Redesigning an antibody against an IS200-like transposase domain

The target is a transposase IS200-like domain-containing protein from Bacteroidota.

Target sequence: MSYVKIWLHCVWCVKDRAYHIPHSFRSELLKHFRANTEDKNIHLDFINAHENHVHALINMGKQQNISTIMQYLKGESSFWINSLNMFPYHFTWQDDYYAVSIGQSQVERVRKYIQDQDAHHQRITLDDEIKQLEEKYGFERLKD

Starting antibody Fv, with heavy (H:) and light (L:) chains each numbered sequentially: VH: EVQLQESGTELVKPGASVKISCKASGYTYDFQIFHWVKQRPEQGLEWIGYIVLDDGYSKYNEKFKVKATLTADQSSSTAYMQLNSLTSEDSAVYFCKRNDLTESGQEYWGQGTTLTVSS VL: DIELTQSPSSLSASLGGKVTITCKASQDVGNNFGWYQHKPGKGPRLLIHYTRQLAPGIPSRFRGSGSGRDYSFSISNLEGGDIATYYCLQNYHYTTFGGGTKLEIK

A model of the two together, with the target as the first chain:
Amino acid sequence: MSYVKIWLHCVWCVKDRAYHIPHSFRSELLKHFRANTEDKNIHLDFINAHENHVHALINMGKQQNISTIMQYLKGESSFWINSLNMFPYHFTWQDDYYAVSIGQSQVERVRKYIQDQDAHHQRITLDDEIKQLEEKYGFERLKD
Amino acid sequence: EVQLQESGTELVKPGASVKISCKASGYTYDFQIFHWVKQRPEQGLEWIGYIVLDDGYSKYNEKFKVKATLTADQSSSTAYMQLNSLTSEDSAVYFCKRNDLTESGQEYWGQGTTLTVSS
Amino acid sequence: DIELTQSPSSLSASLGGKVTITCKASQDVGNNFGWYQHKPGKGPRLLIHYTRQLAPGIPSRFRGSGSGRDYSFSISNLEGGDIATYYCLQNYHYTTFGGGTKLEIK
């Protein structure tokens, strides 16, 4: 029997700031993510949203891959939001996403970071947060 | 069944303000979003903005961002729209609409509030 | 703003007949498109959203189609209750409406 433990910290953002979802809709959005991940057998340890982005902590199964997981999270949820016919605009997530593996010893710290998103974003912007993550984890953009 | 009751016909002078109400009766869900629409015979329909009853979050059509102020009272399931600095261009029928989270495409509309601005 | 050019501005048709209304958007709005019915003394009524999806309680004699910038809407087997003004709308980028089509039945 194989023992596999793969923890991922994932972040994805609204494509256009003018079309973000109202804060009070957040609880419905998070419930939808929870229900969808349960239906798709994705181990969603923790998820939280702010007005223009979502953080998730995922324990990825050995038969899963990140691109499929992100399609189930981002693609399905944008379809659902638009199907509600509640907003005066088309909602989309940014095509790109952030996903980094973390060690088991870091899981609790990352979970607390995700839990504290509202307080965290009173002091820094999304752009600043992404830049800090890129520098911390050494991401480089590929040249076209 | 959900019904929306709007305030009645208003006759006001130029320069004044008016506050139009839209009250939902019947069963309501936790998340409540109300839209306002302006109707004039020669200009048709224009979307003004929306407000969420639960926390007052609102979004405006840029054309109405100065003209209109949306507010809400969650305890009475009532949305309000205040129109400022009234001119004859504000004479119209104003509709409120509520969307239903549980059934895609389900909407509830008020009968409209007729506003007449004359000196 | 996305402008919707709705045609015709008025129609006259017979009971049991069929009418078609068209609407052209100034840019691609994908499936963020719908149709409303409006009768005097009542609020508007959503007939079709997401280009062709019937709203709850709307009979299948109402139909929508289109993509990109070009959309159409039809009513088959016309009834007296269909006398109304019909509006197209887009909700791709802040909802806008077409100019309306007034339907009369003779």

All structures and effects on binding described here are computed estimates, and none has been tested in an experiment.

Q: H:Tyr50 in CDR-H2 rests against target Phe87 and Pro88. What does the replacement H:Y50K do?

A: It is computed to be strongly unfavorable, and the starting design stays. No reliable bound arrangement emerges. Lysine probably suits this spot poorly because it puts a charge where a flat ring covered nonpolar side chains.

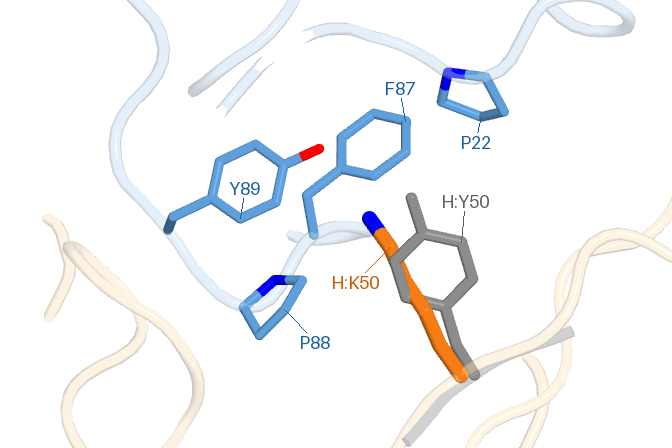
H:Y50K laid onto the earlier pose near target Phe87 and Pro88, with the old side chain gray, the new one orange and target residues blue. Only one of the repeated predictions is pictured each time, with dashes for its possible hydrogen bonds; the text counts only contacts that most of the models share.

Q: H:Phe31 in CDR-H1 touches target Ser24, Phe25 and Met86. What happens when H:F31Y adds a hydroxyl to its ring?

A: The modelled interaction gets much weaker, so phenylalanine remains. The antibody cannot be placed with confidence. One possibility is that this largely nonpolar patch offers the hydroxyl neither room nor a hydrogen-bond partner.

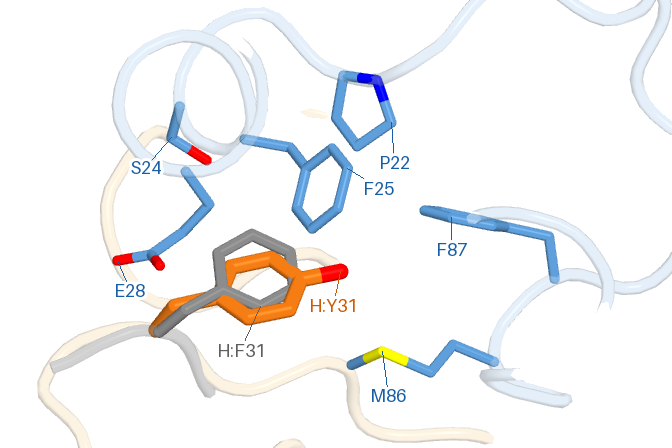
H:F31Y laid onto the earlier pose, beside target Ser24, Phe25 and Met86.

Q: H:Ile33 in CDR-H1 contacts target Met86 and Phe87, while L:Thr95 in CDR-L3 shares a backbone hydrogen bond with target Pro88. How do H:I33L and L:T95I fare together?

A: The pair is computed to be favorable and becomes the best design so far. H:Leu33 keeps the Phe87 contact, and L:Ile95 trades the hydrogen bond for packing against Pro88. Nearby, H:Phe31 reaches Phe87 and H:His35 reaches Pro88, though CDR-H2 loses some contacts. A better nonpolar fit may explain the gain, but neither replacement can be credited alone.

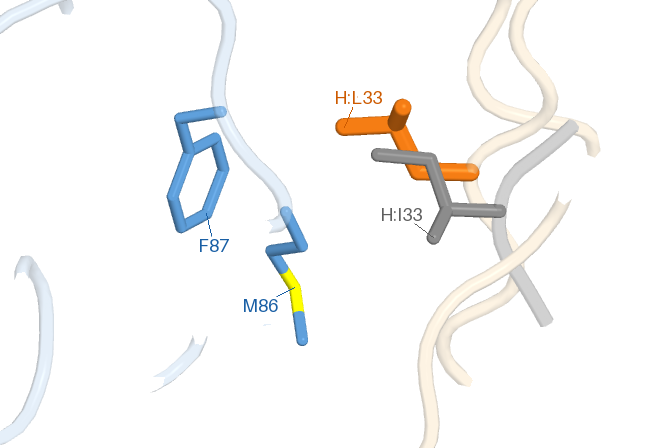
H:I33L with target Met86 and Phe87.

Q: H:Asn99 in CDR-H3 hydrogen-bonds to the backbone of target Asn85 and lies against Met86. What comes of H:N99I?

A: The modelled interaction gets weaker, and the replacement is dropped. Isoleucine still touches Met86, but its side chain cannot make the hydrogen bond, which is the likely cost. L:His93 also loses its bond to target Tyr19, and H:Phe31 its contact with Phe87.

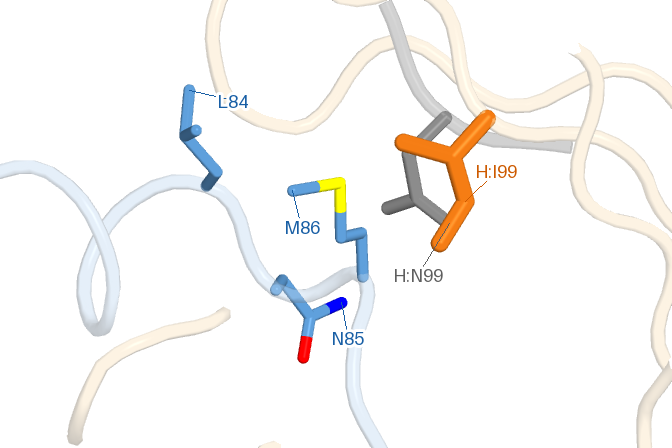
H:N99I beside target Leu84, Asn85 and Met86.

Q: In CDR-L3, L:His93 hydrogen-bonds to target Tyr19 and L:Ile95 sits against Pro88. What about L:H93I with L:I95M?

A: This design is computed to be unfavorable and is set aside. L:Met95 still meets Pro88, but L:Ile93 only grazes the target, and L:Asn91 loses a hydrogen bond to the backbone of target Phe87. The loop may sit less well, through either replacement or both.

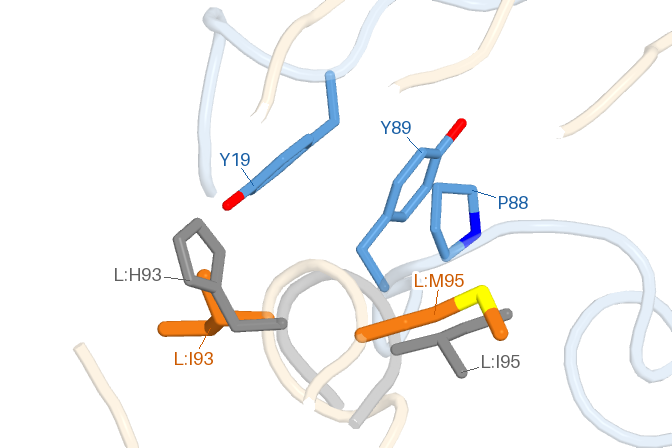
L:H93I and L:I95M with target Tyr19, Pro88 and Tyr89.

Q: H:Tyr29 in CDR-H1 touches target Glu28. L:Tyr92 in CDR-L3 leans on target His90, and their backbones are hydrogen-bonded. What follows from H:Y29H plus L:Y92I?

A: The modelled interaction weakens, so both tyrosines stay. H:His29 hardly reaches Glu28, whereas L:Ile92 preserves both kinds of contact with His90. L:Asn91 again loses its bond to Phe87. These losses plausibly outweigh new packing on target Met86 and Pro88.

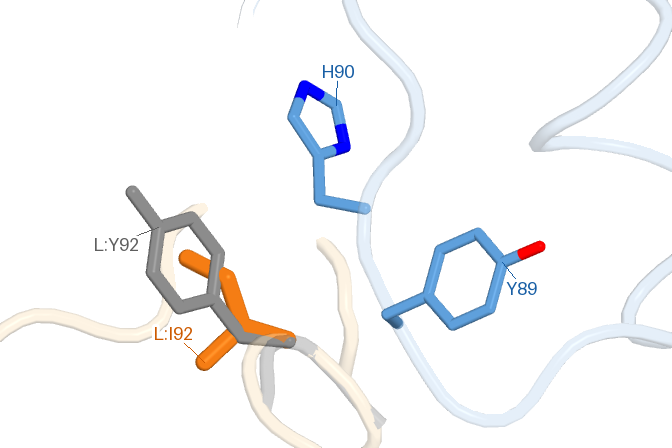
L:Y92I next to target Tyr89 and His90.

Q: H:Leu101 in CDR-H3 contacts target Phe25, Glu28 and Met86, and L:Tyr94 in CDR-L3 makes a backbone hydrogen bond with Pro88. How does H:L101P with L:Y94D turn out?

A: The combination is computed to be very unfavorable and is discarded. It yields no trustworthy complex to inspect. Proline could distort the heavy-chain loop, aspartate could bring an unwelcome charge near Pro88, or both.

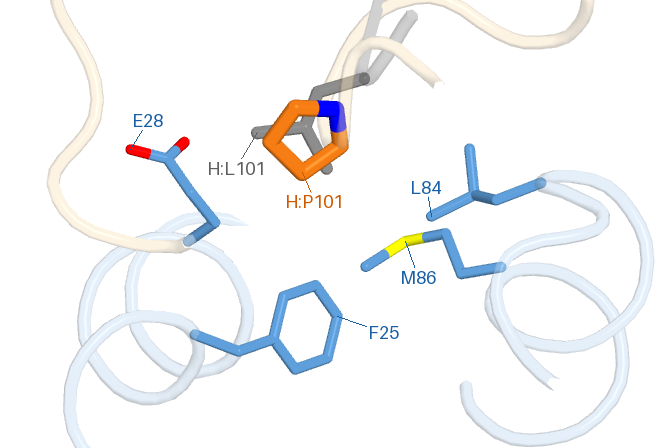
H:L101P among target Phe25, Glu28, Leu84 and Met86.

Q: H:Leu33 touches target Phe87, and L:Tyr50 in CDR-L2 lies against target Phe79 and Asn82. What if the reversal H:L33I is paired with L:Y50N?

A: The modelled interaction gets weaker, and neither is kept. H:Ile33 regains Met86, but L:Asn50 loses Phe79 and only brushes Asn82 and Ser83. The bond from L:Asn91 to Phe87 also goes. Lost aromatic packing may contribute, though its effect cannot be separated from the reversal.

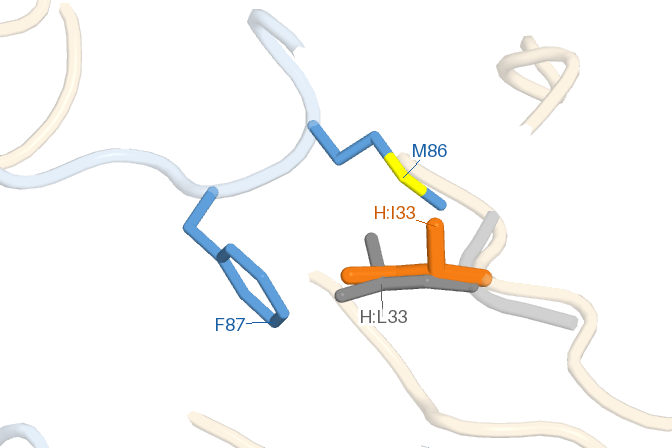
H:L33I with target Met86 and Phe87.

Q: In the best design so far, H:Tyr50 rests on target Pro88. What does H:Y50R do?

A: Arginine is computed to be highly unfavorable, so tyrosine stays. As with lysine, no dependable pose results. Both cases suggest that a long, positively charged side chain is a poor substitute for a ring against proline.

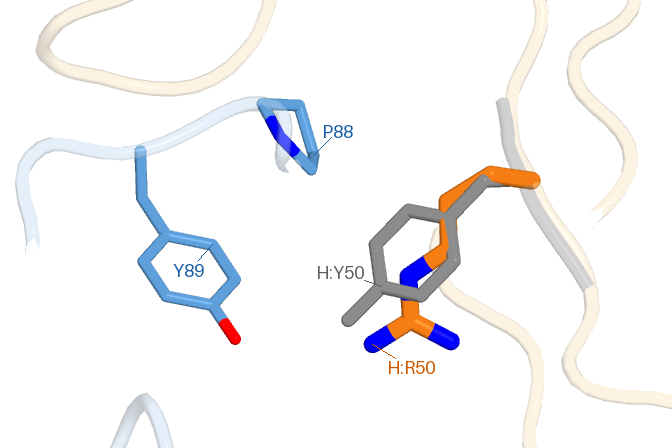
H:Y50R laid onto the earlier pose, near target Pro88 and Tyr89.

Q: H:Leu33 sits against the ring of target Phe87. How does H:L33K fare?

A: The modelled interaction becomes far weaker, and leucine is retained. The complex is too uncertain to show new contacts. Lysine would presumably have to shed water beside Phe87 with no opposite charge to compensate.

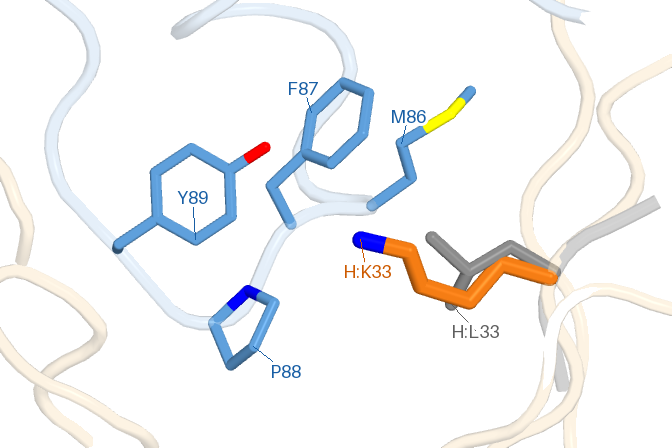
H:L33K laid onto the earlier pose, near target Met86, Phe87 and Pro88.

Q: H:Tyr57 in CDR-H2 lies against target His20. What is the effect of H:Y57E?

A: The modelled interaction gets stronger, making this the best design so far. H:Glu57 hydrogen-bonds to His20 and touches target Pro22, while H:Asp55 gains hydrogen bonds to target Ser24. This polar network probably accounts for the improvement, even though H:Asp30 now lies near the like charge of target Glu28.

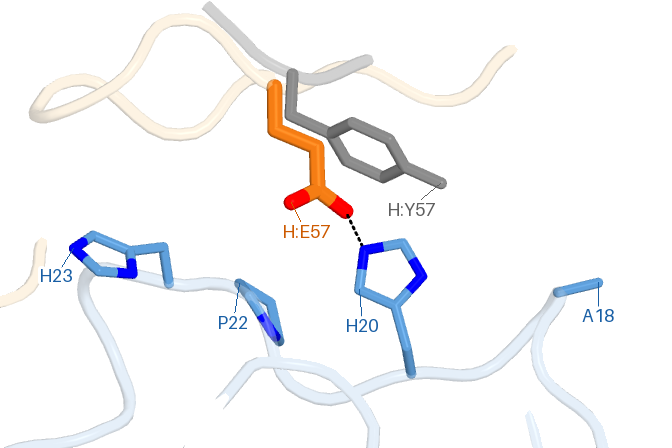
H:Y57E with target Ala18, His20, Pro22 and His23.

Q: H:Leu101 now touches target Phe25, Glu28, Leu84 and Met86. What happens when H:L101V shortens it?

A: The replacement is computed to be roughly neutral and is not adopted. Valine keeps all these partners except Leu84, whose backbone gains a hydrogen bond from H:Asn99. H:Asp55 loses its bond to the Ser24 backbone. A smaller nonpolar side chain seems sufficient here.

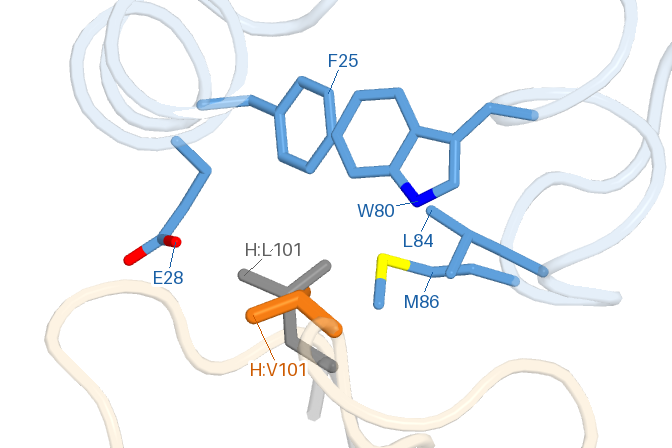
H:L101V among target Phe25, Glu28, Leu84 and Met86.

Q: H:His35 in CDR-H1 hydrogen-bonds to the backbone of target Met86, and L:His93 both bonds to and rests on target Tyr19. What do H:H35N and L:H93G do together?

A: The modelled interaction is about unchanged, and both histidines stay. H:Asn35 preserves the Met86 bond, while L:Gly93 makes little contact. H:Lys97 and H:Asn99 gain bonds to the target backbone at Asn85 and Leu84, respectively. The Tyr19 contact may be dispensable, or these gains may offset its loss.

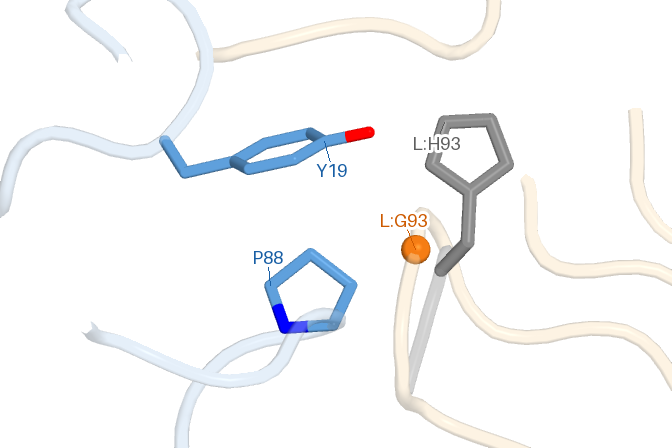
L:H93G beside target Tyr19 and Pro88.

Q: L:Asn32 in CDR-L1 touches target His90 and hydrogen-bonds to it. What about L:N32L?

A: It is computed to make little difference, so asparagine remains. Leucine gives up the hydrogen bond but contacts target Asn82 as well as His90, apparently an even trade.

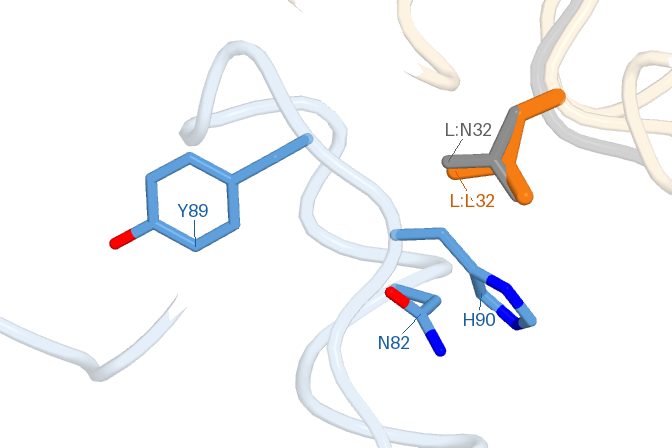
L:N32L with target Asn82, Tyr89 and His90.

The best design overall carries H:I33L, H:Y57E and L:T95I. Its modelled interaction is much stronger than that of the start, with moderate confidence in the predicted interface.

Final sequence: VH: EVQLQESGTELVKPGASVKISCKASGYTYDFQLFHWVKQRPEQGLEWIGYIVLDDGESKYNEKFKVKATLTADQSSSTAYMQLNSLTSEDSAVYFCKRNDLTESGQEYWGQGTTLTVSS VL: DIELTQSPSSLSASLGGKVTITCKASQDVGNNFGWYQHKPGKGPRLLIHYTRQLAPGIPSRFRGSGSGRDYSFSISNLEGGDIATYYCLQNYHYITFGGGTKLEIK

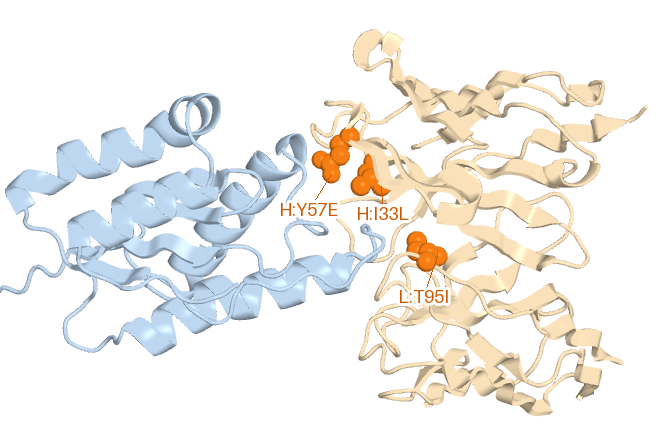
The final complex, with the target pale blue, the antibody pale orange and the side chains changed by H:I33L, H:Y57E and L:T95I as orange spheres.

The predictions favor a binder that covers target Met86, Phe87 and Pro88 with nonpolar and aromatic side chains: H:Phe31, H:Leu33, H:Trp47, H:Tyr50 and L:Ile95, plus leucine or valine at H:101. They also favor hydrogen bonds to the backbone of this stretch, from H:Asn99, L:Asn91 and histidine or asparagine at H:35. Toward target His20 and Ser24, acidic hydrogen-bond partners fit well, namely H:Glu57 and H:Asp55. Position L:32 accepts asparagine or leucine, and L:93 may have some freedom.

The models argue against positive charge at H:33 or H:50, tyrosine at H:31 and isoleucine at H:99. Proline at H:101 and removal of the tyrosines at H:29, L:50, L:92 or L:94 also look risky, although that evidence comes only from paired replacements.